An aspartate next to a histidine, on a strand that a binder can pair with, is the most distinctive residue of this site. The target is a bacterial DUF4160 domain-containing protein (the sequence may be just one domain of it), and the binder was an 81-residue minibinder. All structures and outcomes here were computed: predictions of the complex decided each comparison, and nothing was measured in an assay.

Target sequence: MPTILNINGFRFVIWPSDHEPPHVHVFKGKGEAKVYIGSGEMAPSFVLIHDLTKREARQIWDIVAEHQNQLLNAWEGIHGNLDN

Starting binder: NYPGAAGEEVLQEKEINGIIVNLLKITLSDGTEIYMVEFYPADDEGDEDITVNYLMIDDPEEFLQKTDAEIQKMVDDFLNQ

In silico complex, binder last:
């Protein structure tokens, strides 16, 4: 399981079988989110949230936004290269 | 409300068998508009520690035409995965 980040009990995972747009899966306990990572001027956005609190959702969003470049680089390392 | 949203509009609000189900139009900070179905137990009106569920959908007009039974099935399928 390619865990990219583990912060505050949240595991951020990028699956090799996943497809565009770049996204990360986030797990904590029974809770799960799928988050489009965004890029540069594009903010992250949720595709789904299952069984998380609003506080946890805000924490996840903040972490993805803060680590956006790291997550995008990991996505590209798993699925291809960004040469630009 | 929805994290990172520049704007949020409730297009439909229902309560179905004790579950609040909202259809939301979310405007992201880059101006992109997306549609989310938000649902949570009706007796969980707390602001910070209630659990919530969000599911992005492509076709809000199709959702608006769903019956309560169809919405309940969608919610049950999502929660039982």
């Amino acid at each position: 399981m390619p865990t990219i980040l583990n912060i505050n009990g949240f595991r951020f995972v990028i699956w090799p079988s996943d497809h565009e747009p770049p996204h990360v899966h986030v797990f904590k306990g029974k809770g799960e989110a799928k988050v489009y990572i965004g890029s540069g001027e594009m903010a992250p956005s949720f595709v789904l949230i299952h069984d998380l609190t609003k506080r946890e959702a805000r924490q996840i969003w903040d972490i993805v936004a803060e680590h956006q470049n790291q997550l995008l680089n990991a996505w590209e390392g798993i699925h291809g290269n960004l040469d630009n | 409300n929805y994290p990172g949203a520049a704007g949020e509009e409730v297009l439909q609000e229902k309560e179905i068998n004790g579950i609040i189900v909202n259809l939301l139009k979310i405007t992201l900070s880059d101006g992109t508009e997306i549609y989310m179905v938000e649902f949570y137990p009706a007796d969980d009106e707390g602001d910070e520690d209630i659990t919530v569920n969000y599911l992005m959908i492509d076709d809000p007009e199709e959702f608006l035409q769903k019956t309560d039974a169809e919405i309940q099935k969608m919610v049950d399928d999502f929660l039982n995965q």

In the starting model, the binder's fourth strand lay alongside the target, with binder Val52, Tyr54 and Met56 making backbone hydrogen bonds to the stretch from target Val47 to Leu52. Binder Tyr2 and Pro3 covered target Phe46, and binder Phe78 reached the strand from a helix. Each trial made one change to the working design, meaning the best binder up to that point.

For Tyr2Arg, the predicted change in binding was a decrease. Binder Tyr2, in the N-terminal loop, had rested against target Phe46 and hydrogen-bonded to its backbone. Arginine found no lasting contact, and neighboring Pro3 lost touch with target Phe46 and Ala57. The aromatic ring probably helped hold the whole loop on this hydrophobic patch, so Tyr2 stayed.

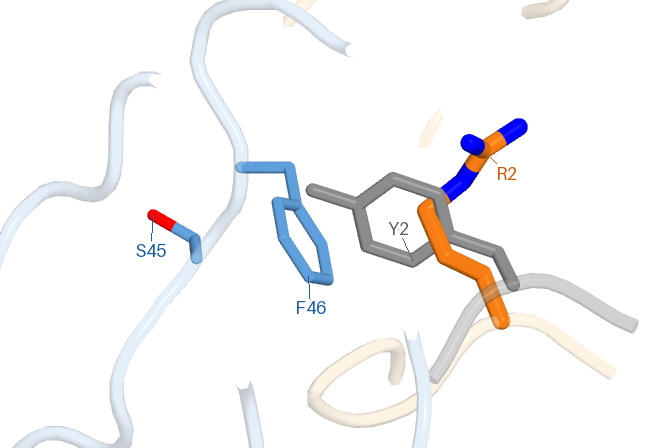
Tyr2Arg beside target Ser45 and Phe46, with the old side chain in gray, the new one in orange and target residues in blue. Each close-up shows one of several predicted models, with close polar atoms joined by dashes; the text follows the consensus of the predictions, so the two can differ.

The way I read the prediction, Thr51His was a gain for binding. The threonine, in the loop just before the binder's fourth strand, had simply touched target Asp51 and Leu52. Histidine kept those contacts, reached target Thr53, and hydrogen-bonded to both the side chain and the backbone of target Asp51. Binder Glu38 also picked up a salt bridge with target Lys54. An imidazole offers a flat packing surface and a donor for a carboxylate, which plausibly suited this spot. His51 joined the working design.

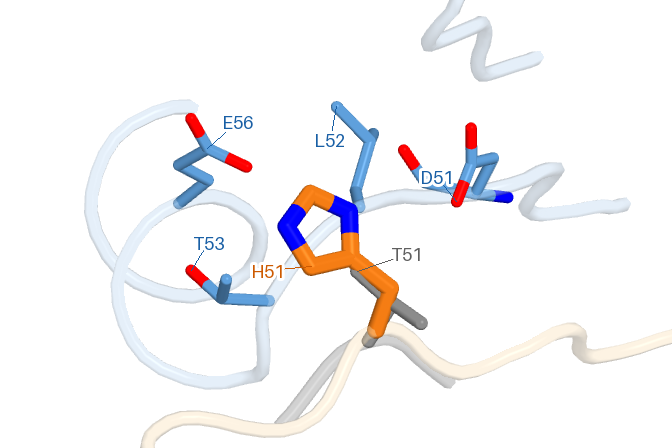
Thr51His with target Asp51, Leu52, Thr53 and Glu56.

The Ile50Gly variant's affinity was estimated to be close to that of the working design. This binder loop position only grazed target Leu52, Thr53 and Lys54, with or without a side chain. Binder His51 lost its hydrogen bonds to target Asp51, while binder Met36 met target Phe46 and binder Glu48 made a backbone pairing with target Arg55. Those shifts may have offset each other. Ile50 was retained.

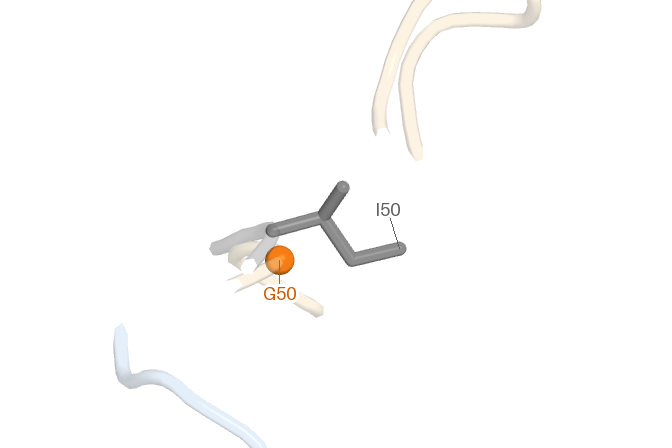
Ile50Gly, with no target residue near enough to be drawn.

His51Gln seemed unfavorable to binding in the model. Glutamine still hydrogen-bonded to the backbone of target Asp51, but it missed that residue's side chain and no longer reached target Thr53. Binder Leu28 gained a contact with target Ser45, evidently without making up the difference. Being polar was apparently not enough here, and the histidine stayed.

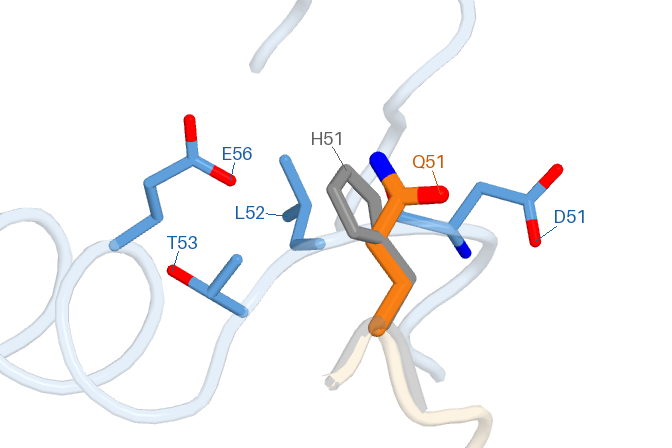
His51Gln with target Asp51, Leu52, Thr53 and Glu56.

With Thr67Ser, the binder was predicted to hold the target about as tightly. Neither residue at this loop position had a stable contact with the target, so removing a methyl group had little to disturb. The change was not carried forward.

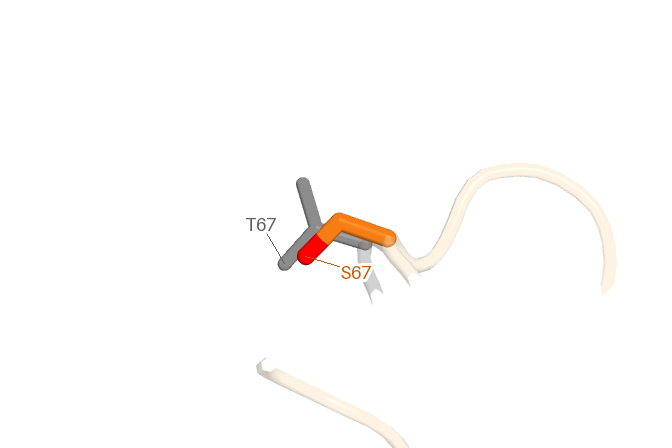
Thr67Ser, with no target residue in drawing range.

Should Asn53Arg be made, the model said, recognition of the target would deteriorate sharply. Binder Asn53, in the fourth strand, had hydrogen-bonded to the backbone of target Asp51. Arginine gave that up for packing and a salt bridge with the same aspartate, which sounds like a good trade. My inference is that the short amide helped secure the paired strands in a way that a long, flexible, charged side chain could not. Asn53 remained.

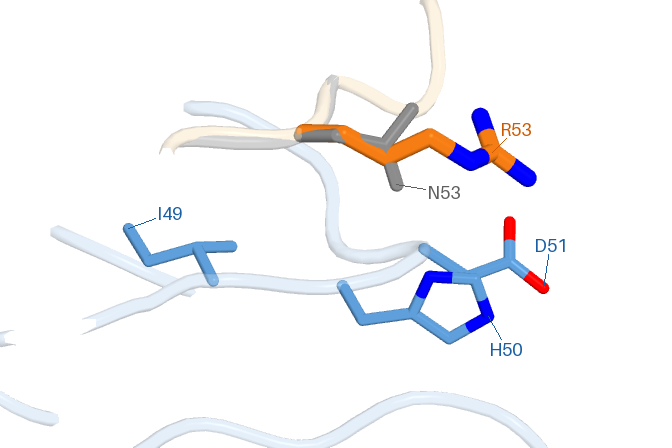
Asn53Arg with target Ile49, His50 and Asp51.

For Gly7Ala, the computed change in binding was essentially none. The position lay in the binder's first strand and made no persistent target contact before or after, so the working design kept its glycine.

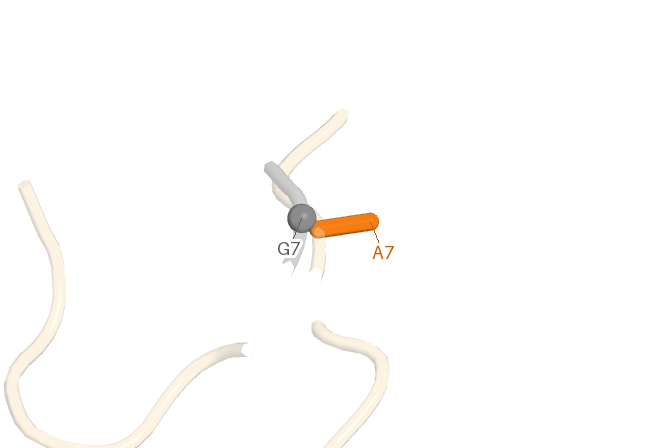
Gly7Ala, with no target residue close enough to show.

As I see it, His51Met was a loss for predicted binding. Methionine touched the same target residues as histidine, Asp51, Leu52 and Thr53, but made no hydrogen bonds to them. Glutamine had kept some of the polar contact and methionine kept the packing, yet both fell short, suggesting that histidine's advantage lay in combining the two. It stayed in place.

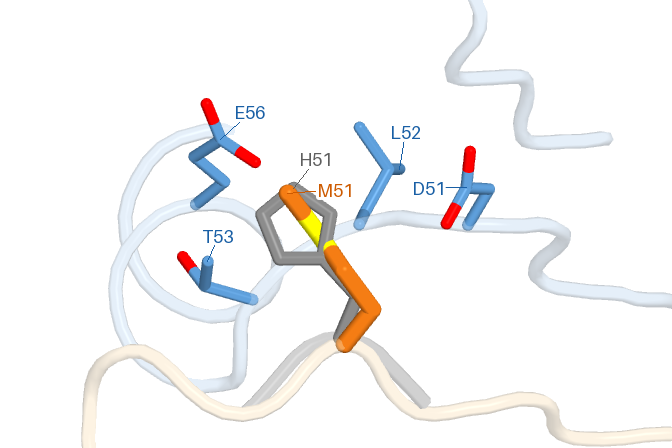
His51Met with target Asp51, Leu52, Thr53 and Glu56.

The Phe78Tyr variant's affinity was estimated to be lower than the working design's. From the binder's second helix, Phe78 had nestled against target Leu48 and His50. Tyrosine kept the His50 contact and hydrogen-bonded to the backbone of target Ile49, but lost Leu48, while binder Asn53 gained a hydrogen bond to target His50. Burying a hydroxyl costs it its bonds to water, and the new ones may not have repaid that. The change was dropped.

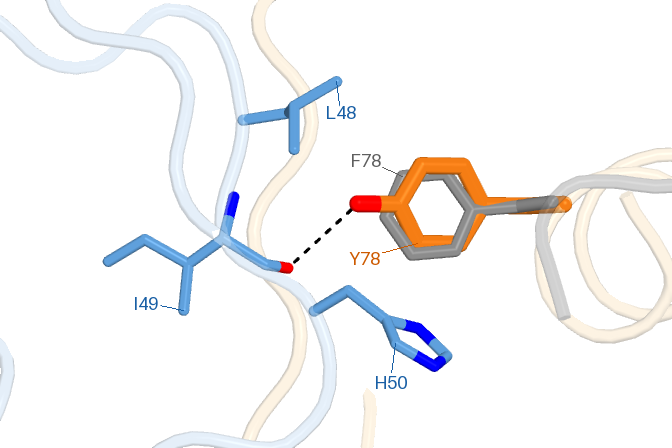
Phe78Tyr with target Leu48, Ile49 and His50.

Met56Arg, placed in the working design, seemed favorable to predicted binding. Methionine, in the fourth strand, had lain against target Tyr36 and Val47 and paired with the Val47 backbone. Arginine preserved all of that and added a hydrogen bond to target Ser45, and binder Met36 came into contact with target Phe46. Arginine's hydrocarbon stem could likely stand in for methionine while its tip reached a polar partner. The working design now carried Thr51His+Met56Arg.

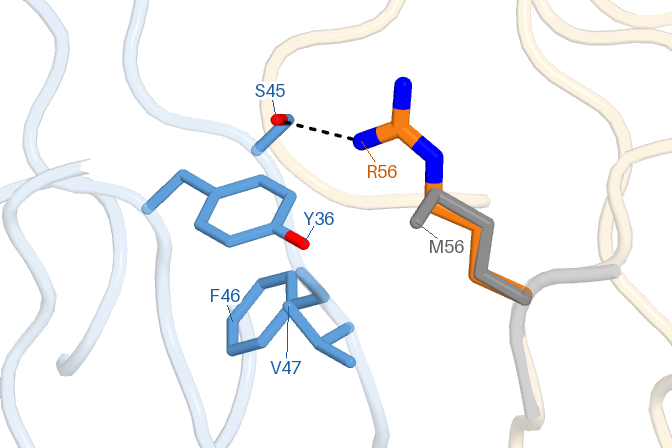
Met56Arg with target Tyr36, Ser45, Phe46 and Val47.

With Thr67Ser, now tried alongside Arg56, the modelled binder appeared to bind just as tightly. The position still had no lasting contact with the target, and the threonine was kept.

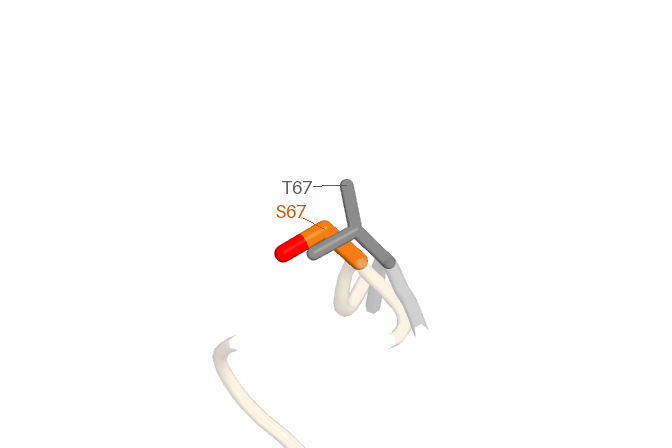
Thr67Ser, with no target residue near enough to appear.

Were Leu28Arg made, recognition was expected to continue much as before. In the binder's second strand, leucine had only brushed target Pro44 and Ser45, and arginine only brushed Ala43 and Ser45. Elsewhere, binder Asp30 lost its hydrogen bond to the target Ala43 backbone, binder Asp49 its salt bridge with target Arg55, and binder Arg56 its contact with target Tyr36. Those contacts may have contributed little. Leu28 stayed.

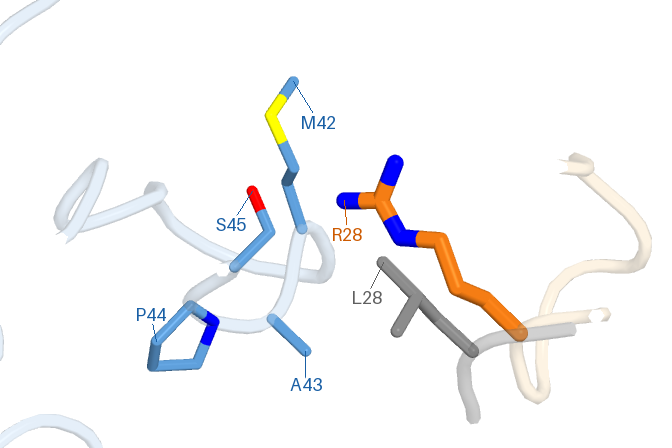
Leu28Arg with target Met42, Ala43, Pro44 and Ser45.

For His51Asp, the predicted effect on binding was a decrease. The new aspartate still touched target Asp51, but histidine's hydrogen bonds and its contacts with target Leu52 and Thr53 were gone. The change also put a negative charge near target Asp51 and Glu56, so repulsion probably added to the cost. It was not adopted.

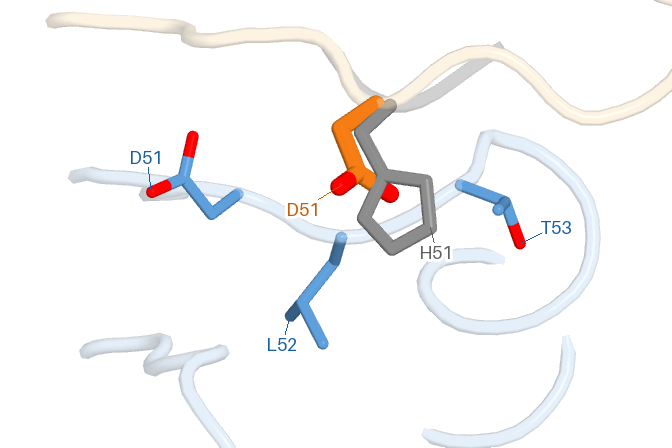
His51Asp with target Asp51, Leu52 and Thr53.

I read Asp30Ile as a loss for modelled binding. This binder loop residue traded a hydrogen bond to the backbone of target Ala43 for hydrophobic contact with target Met42. That bond had also vanished with Leu28Arg at no clear cost, so the contacts did not fully explain the result. A branched, nonpolar residue may simply have suited the loop less well. Asp30 was kept.

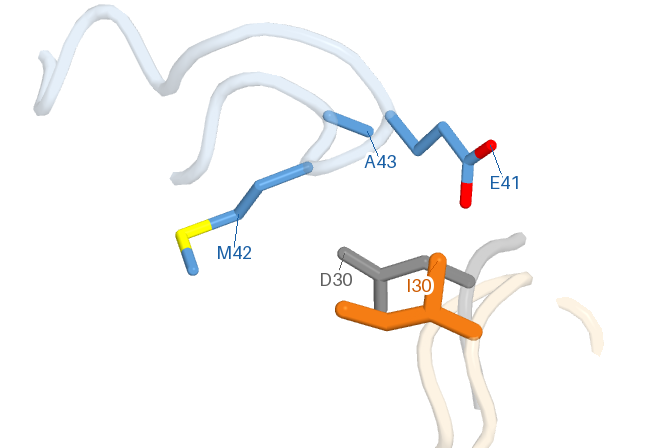
Asp30Ile with target Glu41, Met42 and Ala43.

The Leu79Phe variant's affinity was estimated to fall below that of the working design. Leucine, in the binder's second helix, had scarcely reached target His50. Phenylalanine made real contact there, but neighboring Phe78 lost its hold on target Leu48. The added bulk may have displaced the more useful ring, and Leu79 remained.

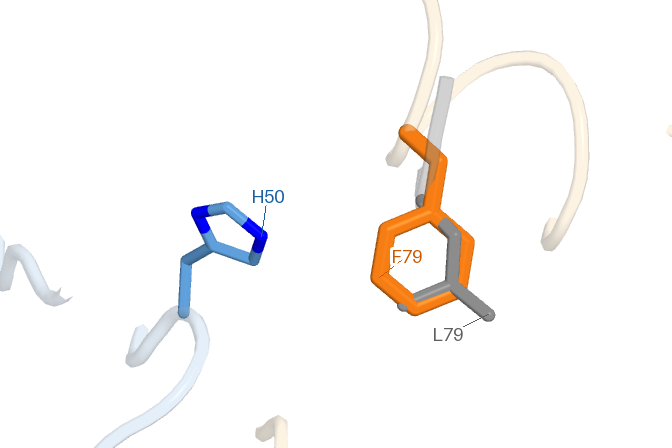
Leu79Phe with target His50.

Phe78Tyr, placed in the design that now had Arg56, seemed strongly unfavorable in the prediction. Tyrosine again hydrogen-bonded to the backbone of target Ile49, and this time it kept phenylalanine's contacts with both target Leu48 and His50. Losing Leu48 therefore could not account for both tyrosine results. A poorly accommodated hydroxyl would fit both, though the contacts did not explain the size of this drop. Phe78 stayed.

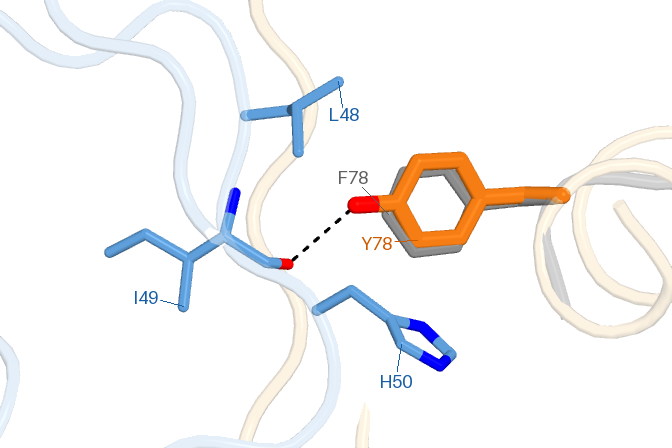
Phe78Tyr with target Leu48, Ile49 and His50.

The best design overall was Thr51His+Met56Arg, which was predicted to bind far better than the starting binder and had a confidently modelled interface.

Final binder: NYPGAAGEEVLQEKEINGIIVNLLKITLSDGTEIYMVEFYPADDEGDEDIHVNYLRIDDPEEFLQKTDAEIQKMVDDFLNQ

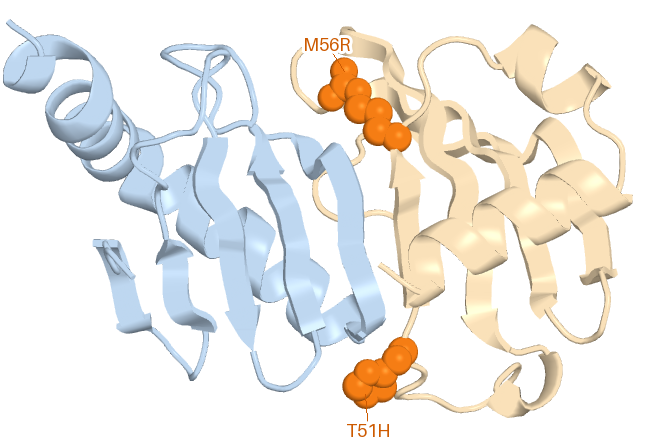
The whole final complex, with the target in pale blue, the binder in pale orange and the side chains that differ from the start as orange spheres.

For this target, the predictions favor a binder strand that pairs, through positions 52, 54 and 56, with the backbone from target Val47 to Leu52. At one end, they favor histidine at binder position 51, able to both pack and hydrogen-bond at target Asp51, with a short amide at position 53. At the other, they favor arginine at 56, lying along target Tyr36 and Val47 and reaching Ser45. Around the strand, they prefer tyrosine at binder position 2, supporting Pro3 over target Phe46, phenylalanine at 78 against target Leu48 and His50, and aspartate over isoleucine at 30. Binder positions 7, 28, 50 and 67 tolerated the changes tried.

The things to avoid, by the same predictions, are an acid facing target Asp51, arginine at binder position 2 or 53, a hydroxyl on the ring at 78, and extra bulk at 79. A new salt bridge or hydrogen bond did not guarantee a predicted gain here: both improvements kept the old side chain's contacts and added a polar one on top.